# Mutating a nanobody against a Bacteroidales four-helix bundle protein

The starting design was a nanobody that lay across the helices of its target, a four-helix bundle protein from Bacteroidales, using CDR2, CDR3 and part of its framework. Every structure and effect described here came from computational prediction rather than measurement.

Target sequence: MASRRLLKKSIKNISSELFNDCVLLHCTHPEKTSRSEELMQEILLLNVEYVKRINHTGKGSERQFYRKLRKEFVEKAIALSKTISEA

Starting nanobody, numbered sequentially along the chain: QVQLQESGGGLVQPGGSLRLSCAASGFTISDYSMSWVRQAPGEGREWVSRISRFGGSTYYADSVKGRFTIARDNVKNTLYLLMDSLKSDDTAVYYCARIDVNIVFGKYFHYWGQGTQVTVSS

In silico complex, binder last:
């Protein structure tokens, strides 16, 4: 499905931007190393989990499922972005 | 071979302006997230600004927001930092940085230039 491929790419791109922010925090704030590493791990797990859910989606209402999944992912990404900026 | 070379630093009075340049070779800057980071004498490094590879979104530290502008020229393969309303607290060596992220393997690399000195004398 073309929408499956595009959704996985979007998830990967957004997760990479969050990870980049954590790397910046890690490189410029050595006193926050433990926190930045925790956030890096959380972002890695988020990416793996959502790609996994997309890959194991069967048949039926894939378009509605992907739309809901994308919304759920975006909400979690916004929350993580706020957490990184406040760390 | 990735190389970053900063230039455009110098001595400036408070309230003045400078444009820093970072000439990139060995890669295309629009394919990467690029950052400016500064280090004042005796201080740790402070992130200043970032431009994203995705859509060119820009981000700034609170200490420079509204005064500094990050930009890139993809034809010249050059990153810029336009600094206005300079203060003595902006005195630092300014570094251009490329940060690569591989989210699948949780790996990252960073590349830094040699830096350019900015001095704001009061």
């Amino acid at each position: 499905m073309a929408s499956r491929r595009l959704l996985k790419k979007s998830i990967k791109n957004i997760s990479s931007e969050l990870f980049n922010d954590c790397v910046l925090l890690h490189c410029t704030h050595p006193e926050k190393t433990s926190r930045s590493e925790e956030l890096m791990q959380e972002i890695l797990l988020l990416n793996v989990e959502y790609v996994k859910r997309i890959n194991h989606t069967g048949k039926g209402s894939e378009r509605q499922f992907y739309r809901k999944l994308r919304k759920e992912f975006v909400e979690k990404a916004i929350a993580l972005s706020k957490t990184i900026s406040e760390a | 071979q990735v190389q970053l070379q900063e230039s455009g630093g110098g001595l400036v009075q408070p309230g003045g302006s400078l444009r820093l340049s970072c000439a990139a070779s060995g890669f295309t800057i629009s394919d990467y997230s690029m950052s400016w980071v500064r280090q004042a004498p005796g201080e740790g490094r402070e992130w200043v600004s970032r431009i994203s590879r995705f859509g060119g979104s820009t981000y700034y530290a609170d200490s420079v927001k509204g005064r500094f502008t990050i930009a890139r020229d993809n034809v010249k393969n050059t990153l810029y930092l336009l600094m206005d309303s300079l203060k003595s607290d902006d005195t630092a060596v300014y570094y251009c940085a490329r940060i690569d992220v591989n989210i699948v393997f949780g790996k990252y690399f960073h590349y830094w230039g040699q830096g350019t000195q900015v001095t704001v004398s009061s």

CDR2 faced an acidic patch. Its Arg50 formed salt bridges with target Glu17 and Asp21, Ser52 hydrogen-bonded to target Glu17, and Phe54 rested against target Asn13 and Glu17. In CDR3, Ile99, Val101, Ile103 and Tyr108 covered a more hydrophobic surface that included target Phe19, Val23 and Leu44. Framework Trp47 lay against target Leu24 and Thr28.

Each trial mutated the baseline, meaning the best design so far, and was compared with it.

## Trial 1: S52Y

The S52Y variant's predicted engagement with the target intensified. Binder Ser52 had hydrogen-bonded to target Glu17, whereas the longer tyrosine reached target Asp21, hydrogen-bonding to it and packing against it.

Binder Arg50 lost its salt bridge to target Glu17, which gained a hydrogen bond from binder Ser33. Framework Val37 and Trp47 also picked up contacts with target Thr28 and Asp21, respectively. The broader contact plausibly outweighed the lost charge pair, and S52Y joined the baseline.

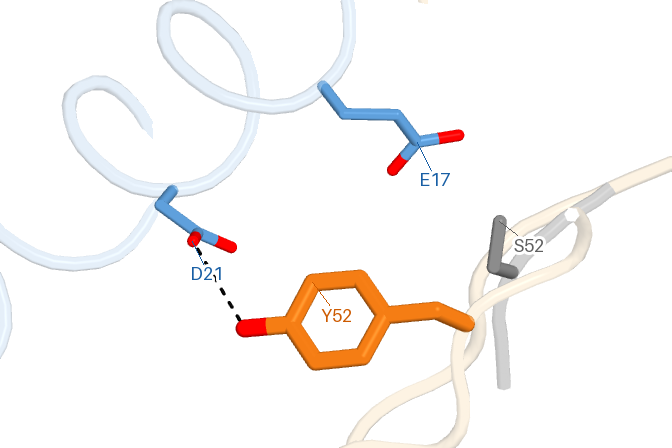
S52Y beside target Glu17 and Asp21, with the old side chain in gray, the new one in orange and target residues in blue. Throughout, dashed lines are the polar contacts of just the one model drawn; the discussion ignores those that don't recur across predictions.

## Trial 2: K107S

The binder with K107S was expected to bind far less avidly than the baseline. Lys107 in CDR3 had only grazed target Phe19, yet the serine variant could not be placed reliably on the target. So slight a contact did not explain so large a loss. Lys107 stayed.

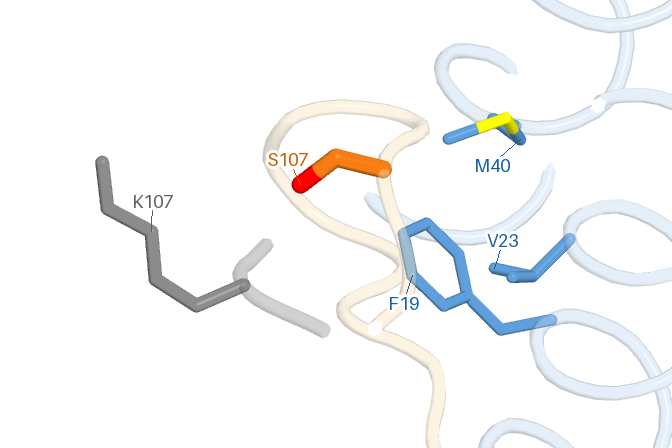
K107S laid onto the earlier design's pose, with target Phe19, Val23 and Met40.

## Trial 3: G106F, K107S and Y108P

Together, G106F, K107S and Y108P left predicted affinity much lower. Binder Gly106 had lightly touched target Phe19 and Leu44, and binder Tyr108 had packed against target Phe19, Val23 and Met40. The variant had no dependable binding pose.

Replacing a flexible glycine and introducing a proline could both have distorted CDR3. However, K107S alone had already been costly on this baseline, so the effects of the other two could not be separated. None was kept.

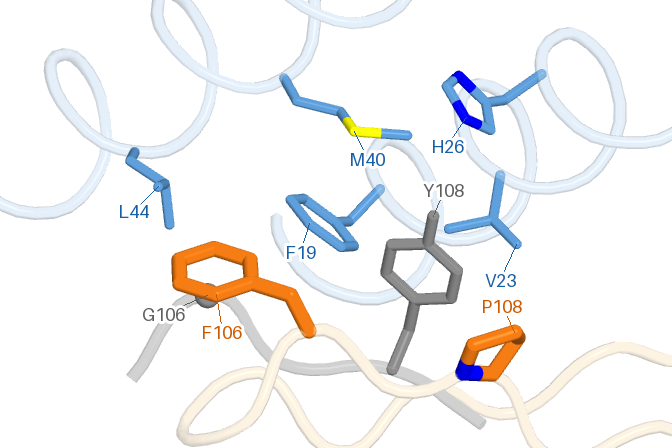
Y108P and G106F with target Phe19, Val23, His26, Met40 and Leu44.

## Trial 4: Y108A

Swapping in Y108A made the nanobody a much weaker binder in the prediction. Alanine still touched target Val23 but fell short of Phe19 and Met40. New contacts elsewhere, including a restored salt bridge between binder Arg50 and target Glu17, did not compensate. This suggested that the hydrophobic patch needed the broad cover of a ring, and Tyr108 remained.

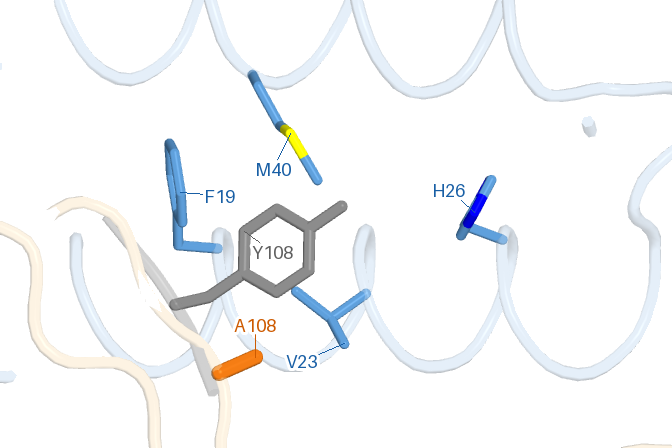
Y108A with target Phe19, Val23, His26 and Met40.

## Trial 5: Y52N

Modelled binding after Y52N was weaker. Asparagine gave up target Asp21 and hydrogen-bonded to Glu17, much as the original serine had. Binder Arg53 gained a hydrogen bond to target Asn13, but binder Arg45, Trp47 and Arg50 each lost an interaction. A short polar side chain apparently could not replace tyrosine's reach and packing, so Tyr52 stayed.

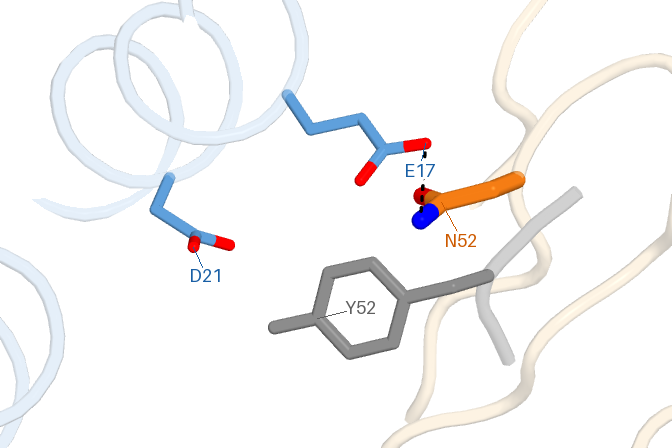
Y52N with target Glu17 and Asp21.

## Trial 6: V101F

Introduced into the binder, V101F severely compromised computed affinity. Valine had nestled against target Ser16, Phe19 and Asn20, and with phenylalanine no convincing complex emerged. Those target residues lay on neighboring turns of one helix, where there was probably room for a compact branched side chain but not a ring. Val101 was retained.

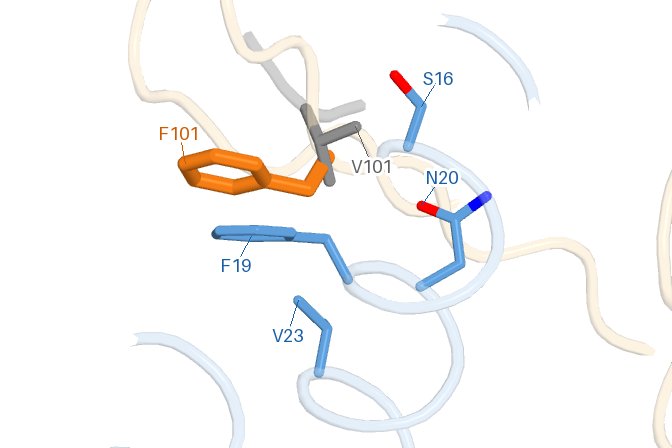
V101F with target Ser16, Phe19, Asn20 and Val23.

## Trial 7: R50K

The R50K variant's predicted engagement with the target remained about steady. Like arginine, lysine formed a salt bridge with target Asp21 and a hydrogen bond to Asn20. It lost arginine's packing against target Asn20 and Leu24, and binder Tyr108 lost contact with target Met40. The preserved polar interactions therefore seemed to be what mattered most at position 50. With no clear gain, the baseline kept arginine.

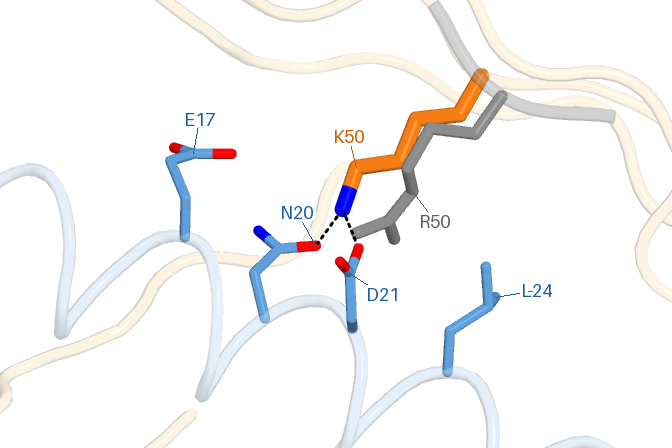
R50K with target Glu17, Asn20, Asp21 and Leu24.

## Trial 8: F109S

The binder with F109S was expected to bind more avidly than the baseline. Neither phenylalanine nor serine at this CDR3 position touched the target consistently, so contacts did not account for the gain. A small polar residue may have changed how the loop settled around neighboring Tyr108. F109S was carried forward alongside S52Y.

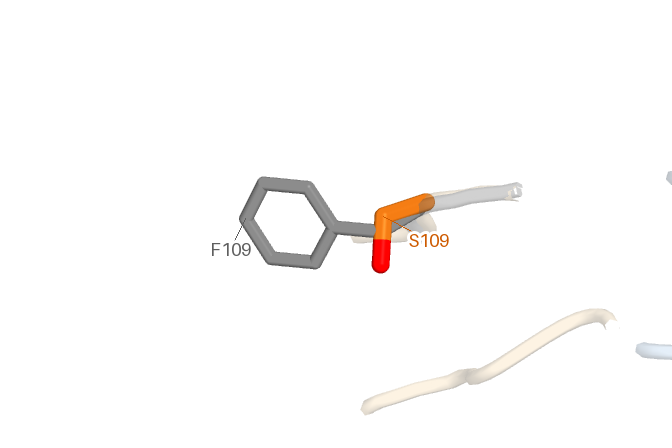
F109S, with no target residue close enough to be drawn.

## Trial 9: K107S with Ser109 in place

This time, K107S seemed to leave predicted affinity about where it was. Both lysine and serine merely brushed target Phe19, and the mutation was not adopted.

The contrast with trial 2 was instructive, because the two baselines differed only at binder position 109. A mutation that was very costly with Phe109 was tolerated with Ser109, perhaps because the two positions jointly shaped the loop.

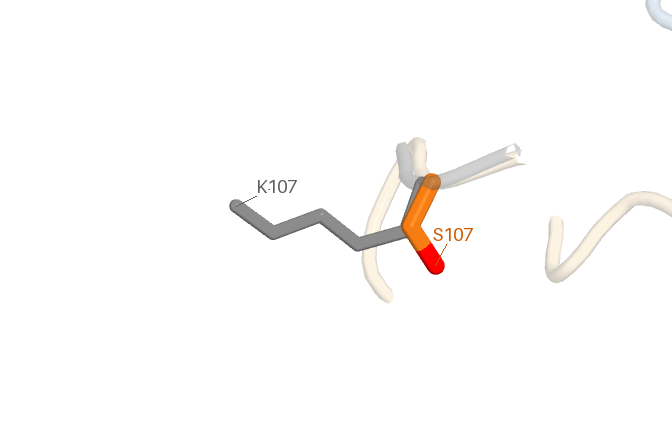
K107S, with no target residue near enough to appear.

## Trial 10: I29V, G55A and K107S

Swapping in I29V, G55A and K107S produced a stronger predicted binder. Position 29 in CDR1 and position 55 in CDR2 had no lasting target contact before or after, and position 107 still only skimmed target Phe19.

The new interactions arose elsewhere. Binder Arg45 made a backbone hydrogen bond to target His29, binder Tyr52 packed against target Glu17, and binder Tyr108 hydrogen-bonded to target His26. The mutations may have adjusted the fit indirectly, although no single one could be credited. All three entered the baseline.

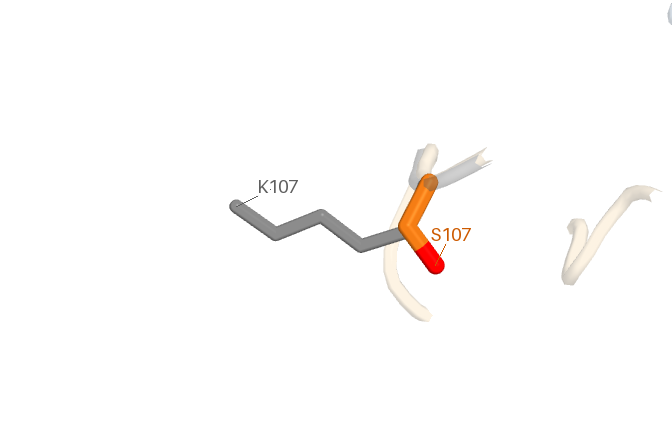
K107S in the triple variant, with no target residue within drawing distance.

## Trial 11: Y52S, N102D and Y108L

Computed binding after Y52S, N102D and Y108L was far weaker, and the variant had no reliable placement on the target. It lacked both the tyrosine that had met target Glu17 and Asp21 and the one that had covered target Phe19, Val23 and Met40. Binder Asn102 had made no persistent contact.

Losing both rings was a plausible cause, given trials 1 and 4, but the added negative charge could also have contributed. The baseline was unchanged.

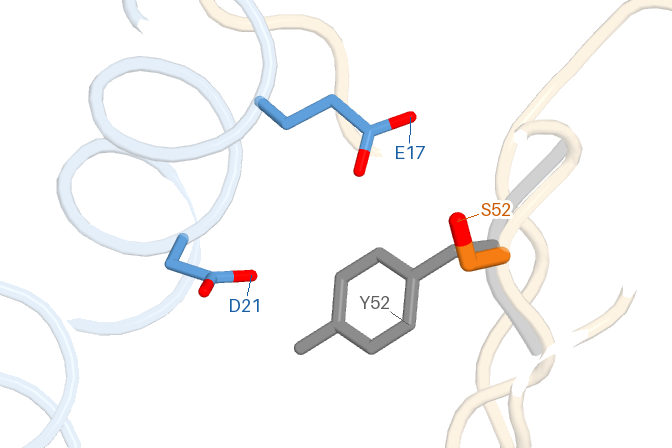
Y52S laid onto the earlier design's pose, with target Glu17 and Asp21.

## Trial 12: R50V

Once introduced, R50V compromised predicted affinity. Valine preserved contact with target Leu24 but could form neither arginine's salt bridge to Asp21 nor its hydrogen bond to Asn20. The nanobody shifted, so that its Val37 and Arg45 left target Thr28 while its Tyr59 moved onto that residue. Arginine's polar interactions seemed to help set the orientation of the whole binder, and Arg50 stayed.

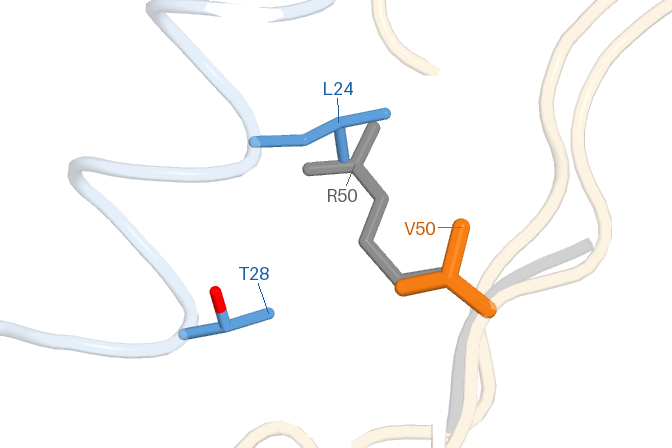
R50V with target Leu24 and Thr28, with the old binder laid onto the new pose.

## Trial 13: R50M

The R50M variant's modelled engagement with the target faded sharply. Methionine, long but uncharged, likewise kept only the contact with target Leu24. The pose moved again, bringing binder Ser33 and Tyr52 to target Asn20 and costing framework contacts with target Cys27 and Thr28.

Length was apparently no substitute for positive charge, though the contacts did not show why the loss was larger than with valine. R50M was dropped.

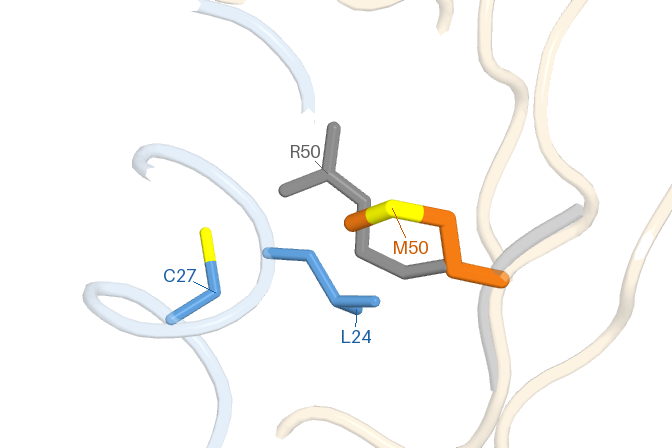
R50M with target Leu24 and Cys27, with the old binder laid onto the new pose.

## Trial 14: R50Q, V104Y and Y108W

The binder with R50Q, V104Y and Y108W was predicted to bind less avidly than the baseline. Binder Gln50 lost the interactions with target Asn20 and Asp21 and scarcely reached Leu24. Binder Val104 had grazed target Lys12, whereas its replacement found no regular partner. Binder Trp108 still covered target Phe19, Val23 and Met40, but packed against His26 without tyrosine's hydrogen bond.

The missing charge at position 50 fitted the previous two trials, although this combination could not isolate it. None of the three was carried forward.

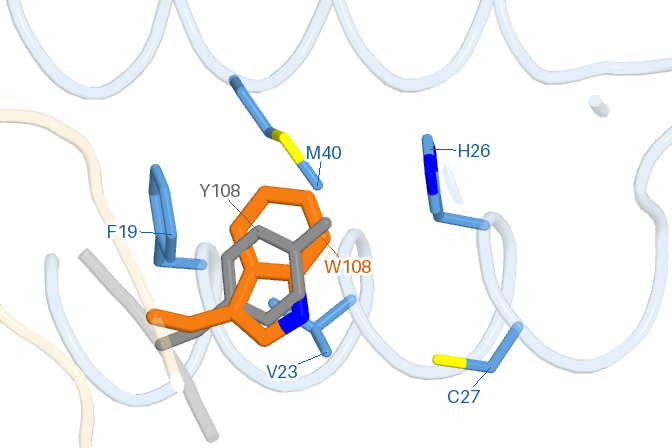
Y108W with target Phe19, Val23, His26, Cys27 and Met40.

## Trial 15: Y108R

Y108R appeared to leave computed affinity much lower. Tyrosine had combined packing against target Phe19, Val23 and Met40 with a hydrogen bond to His26, while the arginine variant yielded no trustworthy pose. Although arginine is large, its charge probably suited this mostly nonpolar patch poorly. Tyr108 was retained.

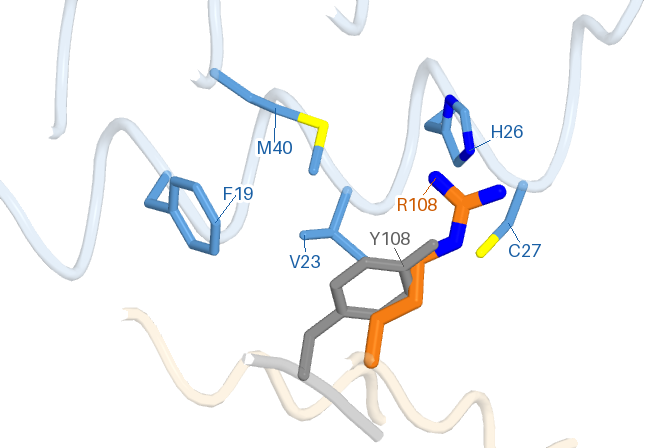
Y108R laid onto the earlier design's pose, with target Phe19, Val23, His26, Cys27 and Met40.

## Trial 16: V101A

Swapping in V101A was predicted to make the nanobody a much weaker binder. Alanine kept contact with target Phe19 but no longer reached Ser16 or Asn20. Taken with V101F, this suggested a site with a narrow size preference, which alanine underfilled and phenylalanine overcrowded. The baseline kept valine.

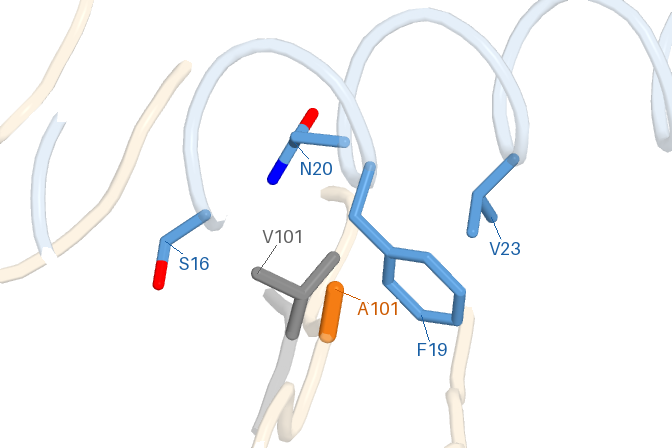
V101A with target Ser16, Phe19, Asn20 and Val23.

## Trial 17: I103Y

Predicted binding after I103Y was far weaker. Isoleucine had bridged two target helices, touching Lys12, Ser15, Ser16 and Phe19 on one and Leu44 and Asn47 on the other. The tyrosine variant could not be positioned with confidence, possibly because its long, rigid side chain did not fit that groove. Ile103 stayed.

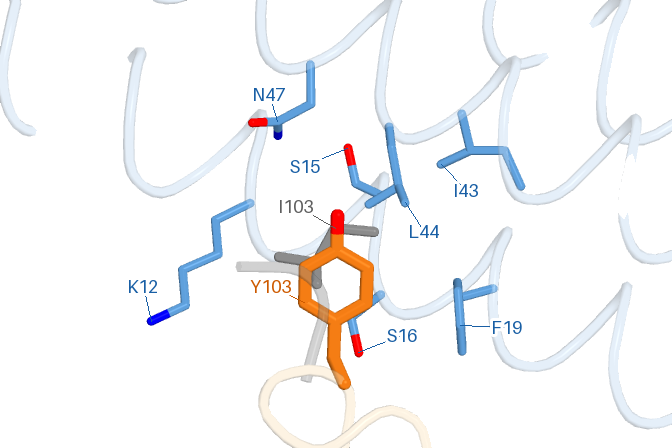
I103Y with target Lys12, Ser15, Ser16, Phe19, Ile43, Leu44 and Asn47.

## The final design

The best design was the one from trial 10, carrying I29V, S52Y, G55A, K107S and F109S. Its predicted binding was far better than that of the starting design, and its interface was modelled with moderate confidence.

Final sequence: QVQLQESGGGLVQPGGSLRLSCAASGFTVSDYSMSWVRQAPGEGREWVSRIYRFAGSTYYADSVKGRFTIARDNVKNTLYLLMDSLKSDDTAVYYCARIDVNIVFGSYSHYWGQGTQVTVSS

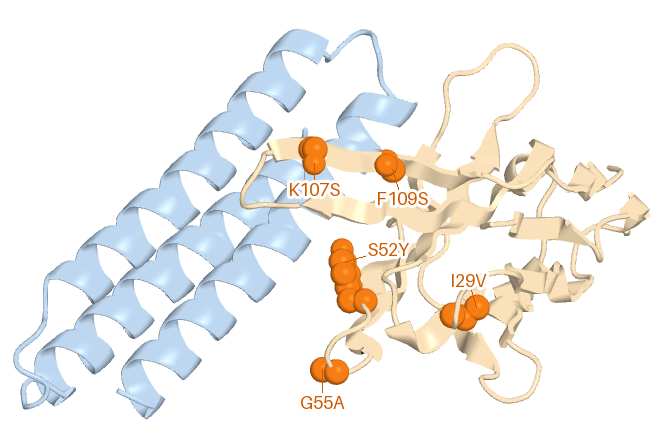
The final complex, with the target in pale blue, the binder in pale orange and side chains that differ from the start as orange spheres.

## What this target wants from a binder

At the target's acidic patch, the predictions favored a positive charge at binder position 50, where arginine or lysine paired with target Asp21 and hydrogen-bonded to Asn20. Every variant with a neutral residue there fared worse. At binder position 52, they favored tyrosine, which reached target Asp21, over the shorter serine and asparagine.

Around target Phe19, they favored a close hydrophobic fit from CDR3: valine at 101, isoleucine at 103 and tyrosine at 108. Changes to avoid were aromatic bulk at 101 or 103, truncation to alanine at 101 or 108, and arginine at 108. Binder Phe54, Ile99 and His110 and framework Val37, Arg45, Trp47 and Trp112 completed the interface, but their preferences went untested.

Away from the main contacts, the predictions favored binder Ser109 and the combination of Val29, Ala55 and Ser107. Those choices depended on context, since Ser107 was tolerated only in designs that also carried Ser109.